# Mutating a nanobody against bacterial glutaredoxin

An arginine on a helix of bacterial glutaredoxin, our target, offers its positive charge to acidic side chains of the starting nanobody. Nothing here is measured: all structures and effects on binding are computed predictions.

Target: MIRVEIYSKRDCCLCDEAKAVLIKVQREIPFDLHEIDVESRPELYETYKERIPLILINGRPAYKFRVDEAALRRRLAREHAHAPDGRLDAIVE

Starting nanobody: EVQLVESGGGVVQPGGSLRLSCAASGFTISDYNLYWYRQAAGIERELIASIGVDGSTYYVDSVKGRFTISRDNSENTMYLQMNSLRAEDTGLYYCASVREATLRDFNNRPYWGQGTLVTVSS

Structure prediction before any mutation:
Amino acid sequence: MIRVEIYSKRDCCLCDEAKAVLIKVQREIPFDLHEIDVESRPELYETYKERIPLILINGRPAYKFRVDEAALRRRLAREHAHAPDGRLDAIVE
Amino acid sequence: EVQLVESGGGVVQPGGSLRLSCAASGFTISDYNLYWYRQAAGIERELIASIGVDGSTYYVDSVKGRFTISRDNSENTMYLQMNSLRAEDTGLYYCASVREATLRDFNNRPYWGQGTLVTVSS
């Protein structure tokens, strides 16, 4: 299952907006969802306080600040397809 | 203890039908997004259908029009009706569940069943 991580904090309007998009998309496209609270440890806060929300897909940075629903759906579809080593299609080339 | 148990798998001829069940225990499915996966030999598990807490459904192209996902919250069970079965549908069928996240509890991880075998052969 695709792993999705969000670095966030409480009282963050952009974080809440990004989370709402993730909740909606997860109804159709499954992923393993983890929130990292940047206020949980001082080193996380100092590193990320001006970079949230930050969304990682399979450990790679994917979105910062805002998440477009259509873009997210396309990215998750690409992650399910074997791209650049996608299923049979990538093998054919 | 949280458990998902698939049933209804078996051997069927091409063009035939099967109905799979996924019974949940240790939690109520009403707040969960539910999914069917299948795994053919030598291939990674692949998503084939989903049904959200709101009843919305999604199907991959290879099963669209042939398979129907449904849920019965009163029986705590999800179903997959499989029609017009083909040899390529052969594999282990797994159910999975993910509790719908909220803004206040934004972590979820999947629970998996053990799988039920479907064999489509003459």
């Amino acid at each position: 299952m695709i792993r999705v991580e969000i670095y966030s904090k409480r009282d963050c309007c952009l974080c809440d907006e990004a989370k709402a998009v993730l909740i909606k998309v997860q109804r159709e496209i499954p992923f393993d969802l983890h929130e990292i609270d940047v206020e949980s440890r001082p080193e996380l806060y100092e590193t990320y306080k001006e970079r949230i929300p930050l969304i990682l897909i399979n450990g790679r940075p994917a979105y910062k600040f805002r998440v477009d629903e259509a873009a997210l759906r396309r990215r998750l579809a690409r992650e399910h397809a074997h791209a650049p080593d996608g299923r049979l299609d990538a093998i054919v080339e | 203890e949280v458990q998902l148990v698939e049933s209804g798998g078996g051997v069927v001829q091409p063009g035939g039908s099967l109905r799979l069940s996924c019974a949940a225990s240790g939690f109520t499915i009403s707040d969960y997004n539910l999914y069917w996966y299948r795994q053919a030999a030598g291939i990674e598990r692949e998503l084939i259908a989903s049904i959200g807490v709101d009843g919305s459904t999604y199907y991959v192209d290879s099963v669209k029009g042939r398979f129907t996902i449904s849920r019965d919250n009163s029986e705590n069970t999800m179903y997959l009706q499989m029609n017009s079965l083909r040899a390529e549908d052969t594999g282990l069928y797994y159910c999975a569940s993910v509790r719908e996240a909220t803004l206040r509890d934004f972590n979820n991880r999947p629970y998996w069943g053990q799988g039920t075998l479907v064999t489509v052969s003459s």

Numbering is sequential along each chain, not by antibody convention. Each candidate is made from, and compared with, the best design so far, called the reference.

## Y58G and P110V

Q: May I ask whether Y58G with P110V is bad news for binding?

A: No, the prediction is good news. Glycine in CDR2 gives up the tyrosine's contact with target E28, while valine in CDR3 keeps the proline's contacts with target M1 and D32. Binder N108 gains a hydrogen bond to target D32, which may help, though neither mutation can be credited alone. This becomes the reference.

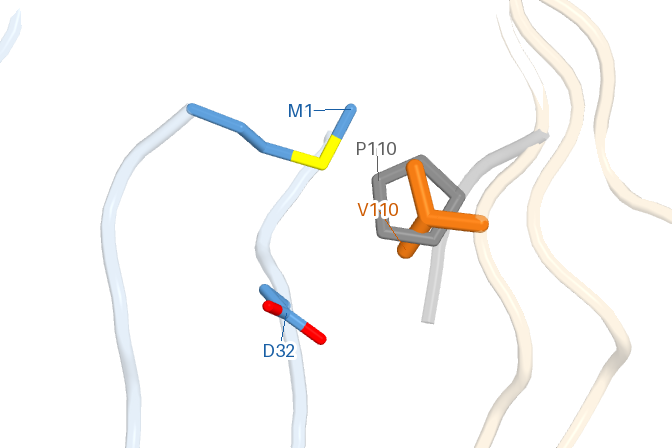
P110V beside target M1 and D32, with the old side chain gray, the new one orange and target residues blue. Each close-up shows one of several predicted models, with close polar atoms joined by dashes; only those that persist from model to model count as bonds in the text.

## Y35Q and D54W

Q: Do Y35Q and D54W reduce binding?

A: Yes, predicted binding falls sharply. Binder Y35 hydrogen-bonds to the backbone of target Q26 and rests on P30, while binder D54 forms a salt bridge with target R27. Losing the ring and the charge may matter, but the candidate cannot be placed reliably.

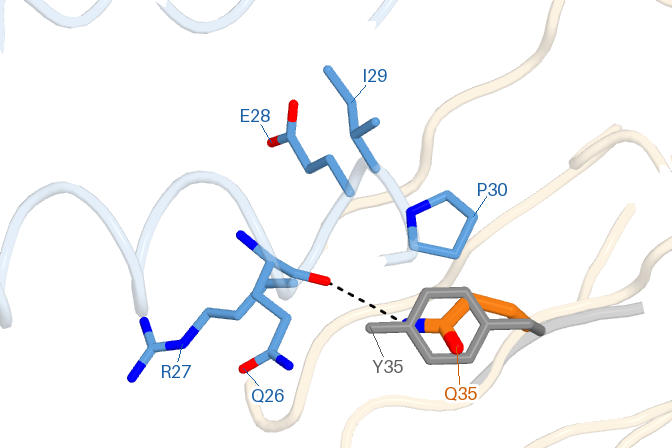
Y35Q near target residues Q26 through P30.

## N107G and N108P

Q: Suppose N107G and N108P are introduced. What happens to binding?

A: It probably weakens greatly. These CDR3 asparagines hydrogen-bond to the target's backbone at E35 and L33, respectively. No trustworthy pose emerges, but proline lacks a backbone NH and could disrupt pairing with that strand.

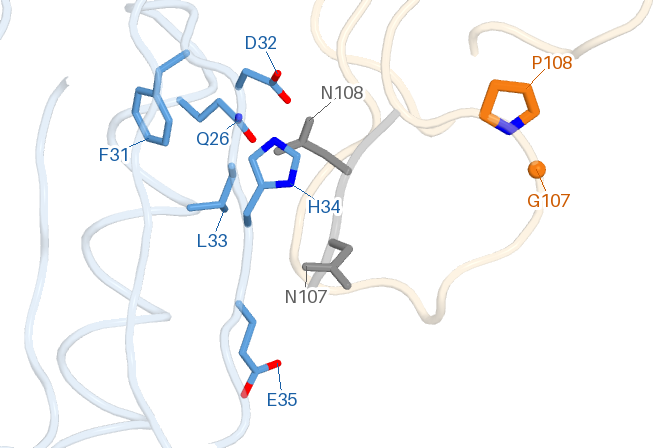
N107G and N108P, overlaid on the reference pose, near target Q26, L33 and E35.

## G52T, S56L and E100V

Q: Are G52T, S56L and E100V bad news for binding?

A: Yes, very bad news in the model. In CDR2, T52 lies against target R27, replacing a backbone hydrogen bond, and L56 makes fuller contact with target E28. In CDR3, valine loses the glutamate's salt bridge to target R27 and its contact with I23. The pose shifts and binder Y35 loses its hydrogen bond, so the added packing seems poor compensation.

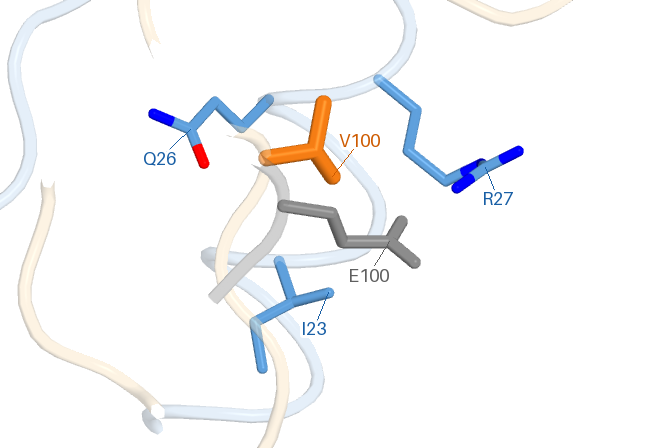
E100V beside target I23, Q26 and R27.

## A96E, L103F and V110L

Q: Do A96E, L103F and V110L weaken binding?

A: Yes, a large loss is predicted. Binder A96 grazes target M1, binder L103 meets target D16 and K19, and binder V110 meets target M1 and D32. Each CDR3 replacement is bulkier, suggesting crowding, though there is no dependable pose to check.

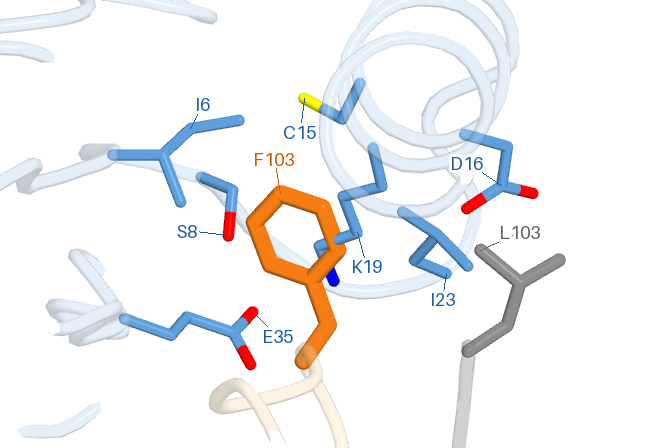
L103F, overlaid on the reference pose, near target D16 and K19.

## G52S, N108R and V110P

Q: Suppose the binder takes G52S, N108R and V110P. How does binding respond?

A: It likely improves. Binder S52 rests against target R27 in place of a backbone hydrogen bond, and binder P110 adds target F31 to its contacts. Binder R108 bonds to the backbone of target L33 but loses the asparagine's bonds to Q26 and D32.

Elsewhere, binder Y35 and L47 gain packing around target I29, while binder D54 loses its salt bridge. Broader packing may outweigh the polar losses. All three mutations enter the reference.

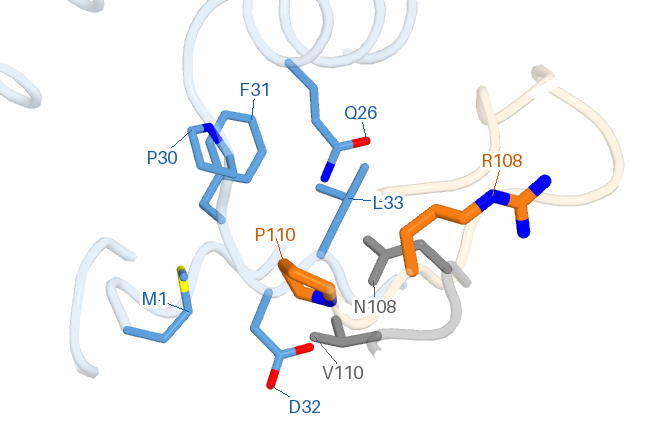
N108R and V110P near target M1, Q26, F31, D32 and L33.

## Y35E and F106Q

Q: If you don't mind my asking, are Y35E and F106Q bad news?

A: Yes, modelled binding is far worse. Binder Y35 lies across target E28, I29 and P30, while F106 in CDR3 sits among target I6, K19, L22, I23, L33 and E35. Polar replacements plausibly suit these surfaces poorly, though their placement is uncertain.

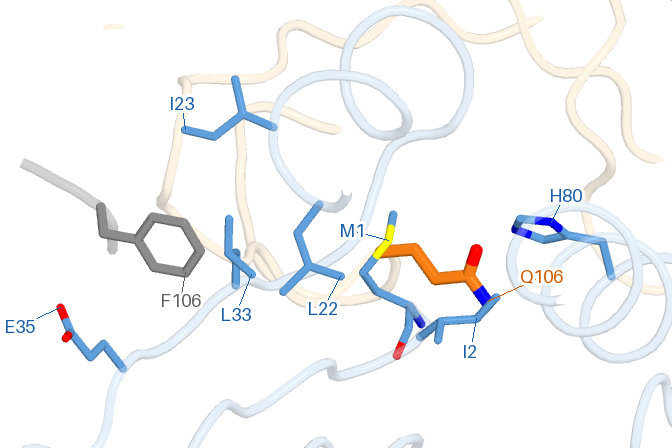
F106Q, overlaid on the reference pose, with target L22, I23, L33 and E35.

## S52G, E100A and F106L

Q: Do S52G, E100A and F106L reduce binding?

A: Yes, the expected drop is steep. Binder S52 and E100 both touch target R27, and binder F106 covers the hydrophobic patch between helix and strand. No reliable pose results, but every side chain shrinks, and alanine cannot keep the salt bridge.

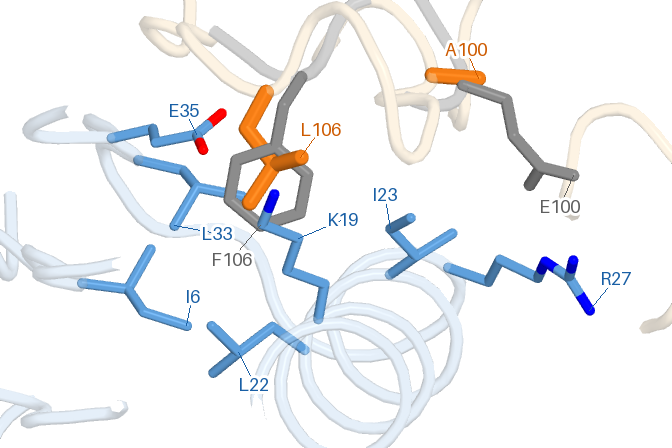
F106L and E100A with target I6, L22, I23, R27 and L33.

## T28S, R108N and Y111N

Q: Suppose T28S, R108N and Y111N go in. What becomes of binding?

A: It likely strengthens. Binder N108 regains its hydrogen bond to target Q26 and keeps the backbone pairing with L33. Binder positions 28 and 111 have no lasting target contact before or after. The regained bond is a plausible reason, although it is not tested alone. This becomes the reference.

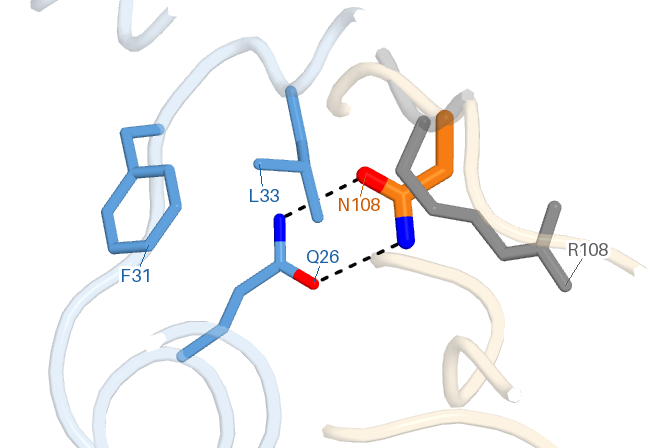
R108N beside target Q26, F31 and L33.

## A101L, L103G and N107K

Q: May I ask whether A101L, L103G and N107K spell trouble?

A: Yes, computed binding is much poorer. Binder A101 touches target I23, binder L103 meets target D16 and K19, and binder N107 hydrogen-bonds to target H34 and the E35 backbone. The mutations may disturb CDR3 against both helix and strand, but the new arrangement is unresolved.

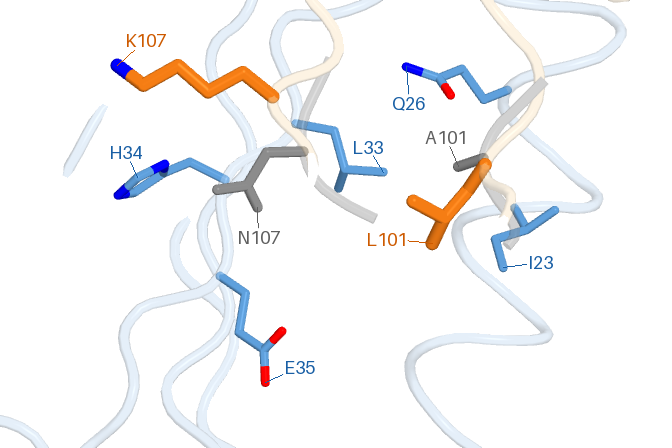
A101L and N107K, overlaid on the reference pose, near target I23, H34 and E35.

## Y35W, S52G and F106V

Q: Do Y35W, S52G and F106V lower binding?

A: Yes, by a wide predicted margin. Binder W35 bonds to the backbone of target E28 instead of Q26, and binder G52 only brushes target R27. Binder V106 loses the ring's contacts with target I6, L22 and I23, suggesting that valine is too short.

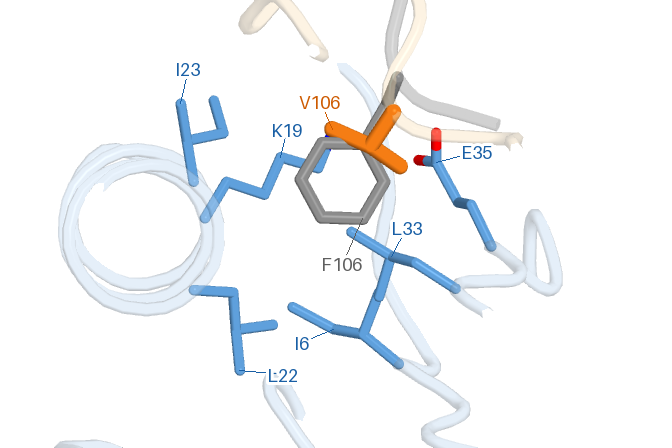
F106V with target I6, K19, L22, I23, L33 and E35.

## E100S, F106L and N108R

Q: Suppose E100S, F106L and N108R are combined. What happens to binding?

A: It probably becomes far weaker. Serine loses the salt bridge to target R27, leucine misses target I6 and L22, and arginine drops the hydrogen bond to target Q26. Any of these losses could contribute.

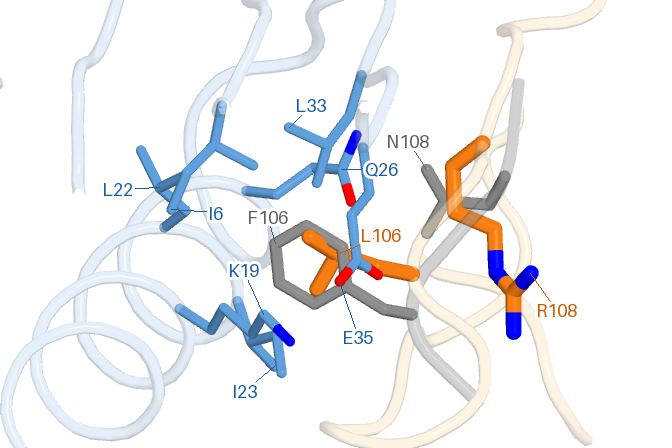
F106L and N108R with target I6, L22, Q26 and L33.

## V98K and L103N

Q: Is V98K with L103N bad news for binding?

A: Yes, the prediction is much worse. Binder V98 leans on target Q26, and binder L103 on target D16 and K19. Even polar residues offer carbon chains to pack against, which may favor the original hydrophobic side chains. Without a credible pose, this remains a guess.

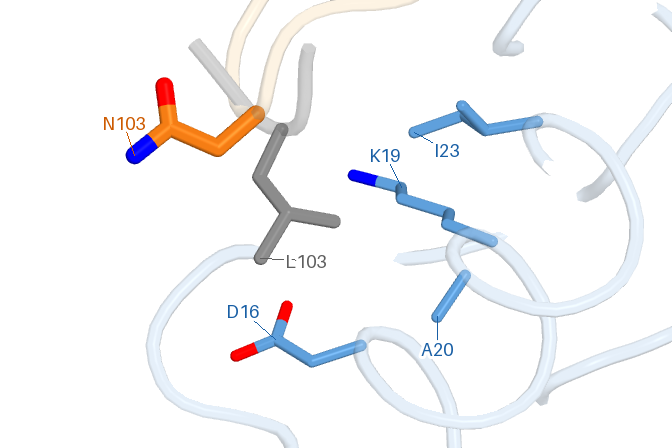
L103N, overlaid on the reference pose, near target D16, K19, A20 and I23.

## N33Q and Y35M

Q: Do N33Q and Y35M reduce binding?

A: Yes, modelled binding drops heavily. In CDR1, N33 touches target R27, and the Y35 side chain bonds to the backbone of target Q26. Glutamine is longer, and methionine has neither ring nor hydroxyl. Either could spoil the fit, but the pose is too uncertain to tell.

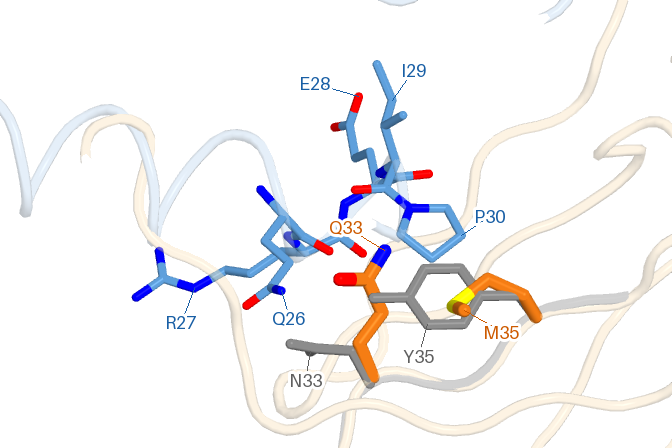
N33Q and Y35M, overlaid on the reference pose, along target Q26 through P30.

## R99P, F106L and N108R

Q: Suppose the binder carries R99P, F106L and N108R. How does it fare?

A: Binding likely weakens severely. Binder position 99 only skims target Q26 either way, though proline could reshape CDR3. Leucine again falls short of target I6 and L22, and arginine loses the Q26 bond. Since N108R appears in an earlier improvement, suspicion leans toward the other two mutations.

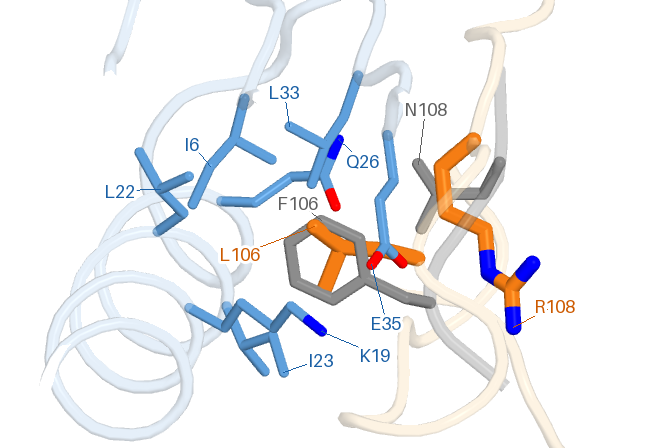
F106L and N108R with target I6, L22, I23, Q26 and L33.

## Y35V, R99G and F106Q

Q: May I ask whether Y35V, R99G and F106Q are bad news?

A: Yes, expected binding is far lower. Binder R99 hardly meets the target, whereas binder Y35 covers target E28 through P30 and binder F106 covers the hydrophobic patch. Losing both rings is a plausible cause, though no firm pose confirms it.

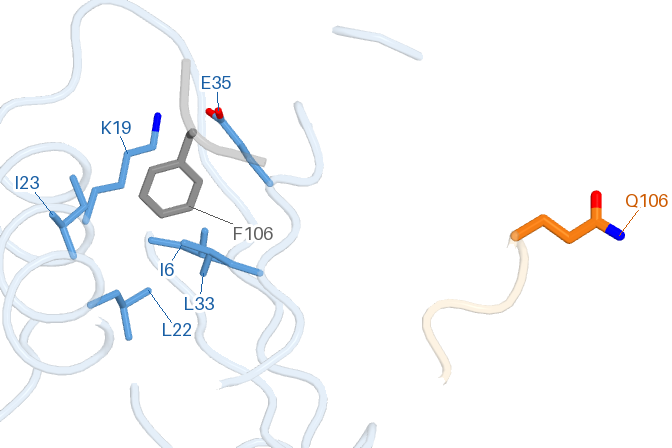
F106Q, overlaid on the reference pose, with target I6, L22, I23 and L33.

## E100R, F106N and R109K

Q: Do E100R, F106N and R109K reduce binding?

A: Yes, the predicted loss is large. Arginine replaces the acidic partner of target R27 with a like charge, and asparagine is small and polar for the hydrophobic patch. Binder R109 only grazes target D32. Repulsion and lost packing are reasonable inferences, but the candidate's placement is unclear.

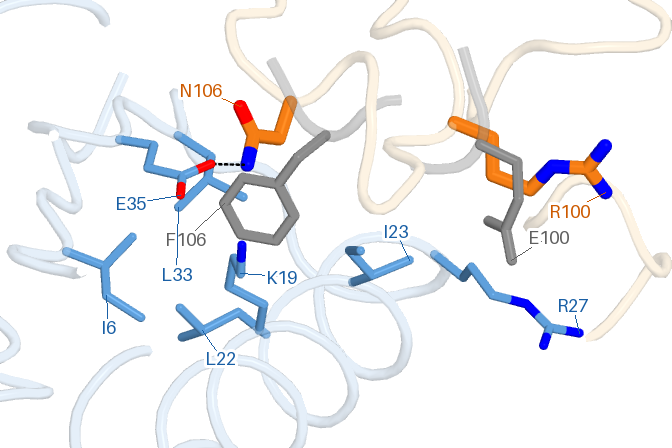
F106N and E100R with target I6, L22, I23, R27 and L33.

## What this target wants from a binder

The best design overall is the reference produced by T28S, R108N and Y111N. It differs from the start by T28S, G52S, Y58G and Y111N, and has far better predicted binding and a confidently modelled interface.

Final nanobody: EVQLVESGGGVVQPGGSLRLSCAASGFSISDYNLYWYRQAAGIERELIASISVDGSTGYVDSVKGRFTISRDNSENTMYLQMNSLRAEDTGLYYCASVREATLRDFNNRPNWGQGTLVTVSS

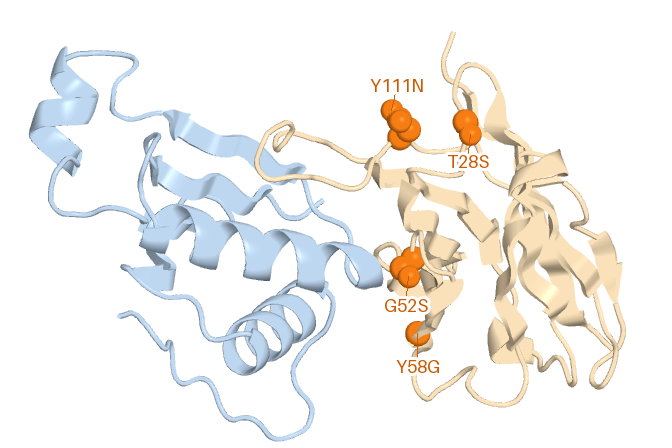
The final complex, with the target pale blue, the binder pale orange and side chains that differ from the start as orange spheres.

The predictions favor phenylalanine at binder position 106, reaching target I6 and L22, and tyrosine at binder position 35, bonding to the backbone of target Q26 and covering E28 through P30. Around target R27, they favor an acidic E100 and a small S52 on the binder. Binder N107 and N108 supply hydrogen bonds along the target strand from L33 to E35, while binder V98, A101, L103 and P110 add nonpolar packing.

The predictions disfavor combinations that replace either aromatic ring, remove the charge of binder E100, or put proline at binder position 108. Because every candidate carries several mutations, these preferences are inferred from patterns, with no position tested alone.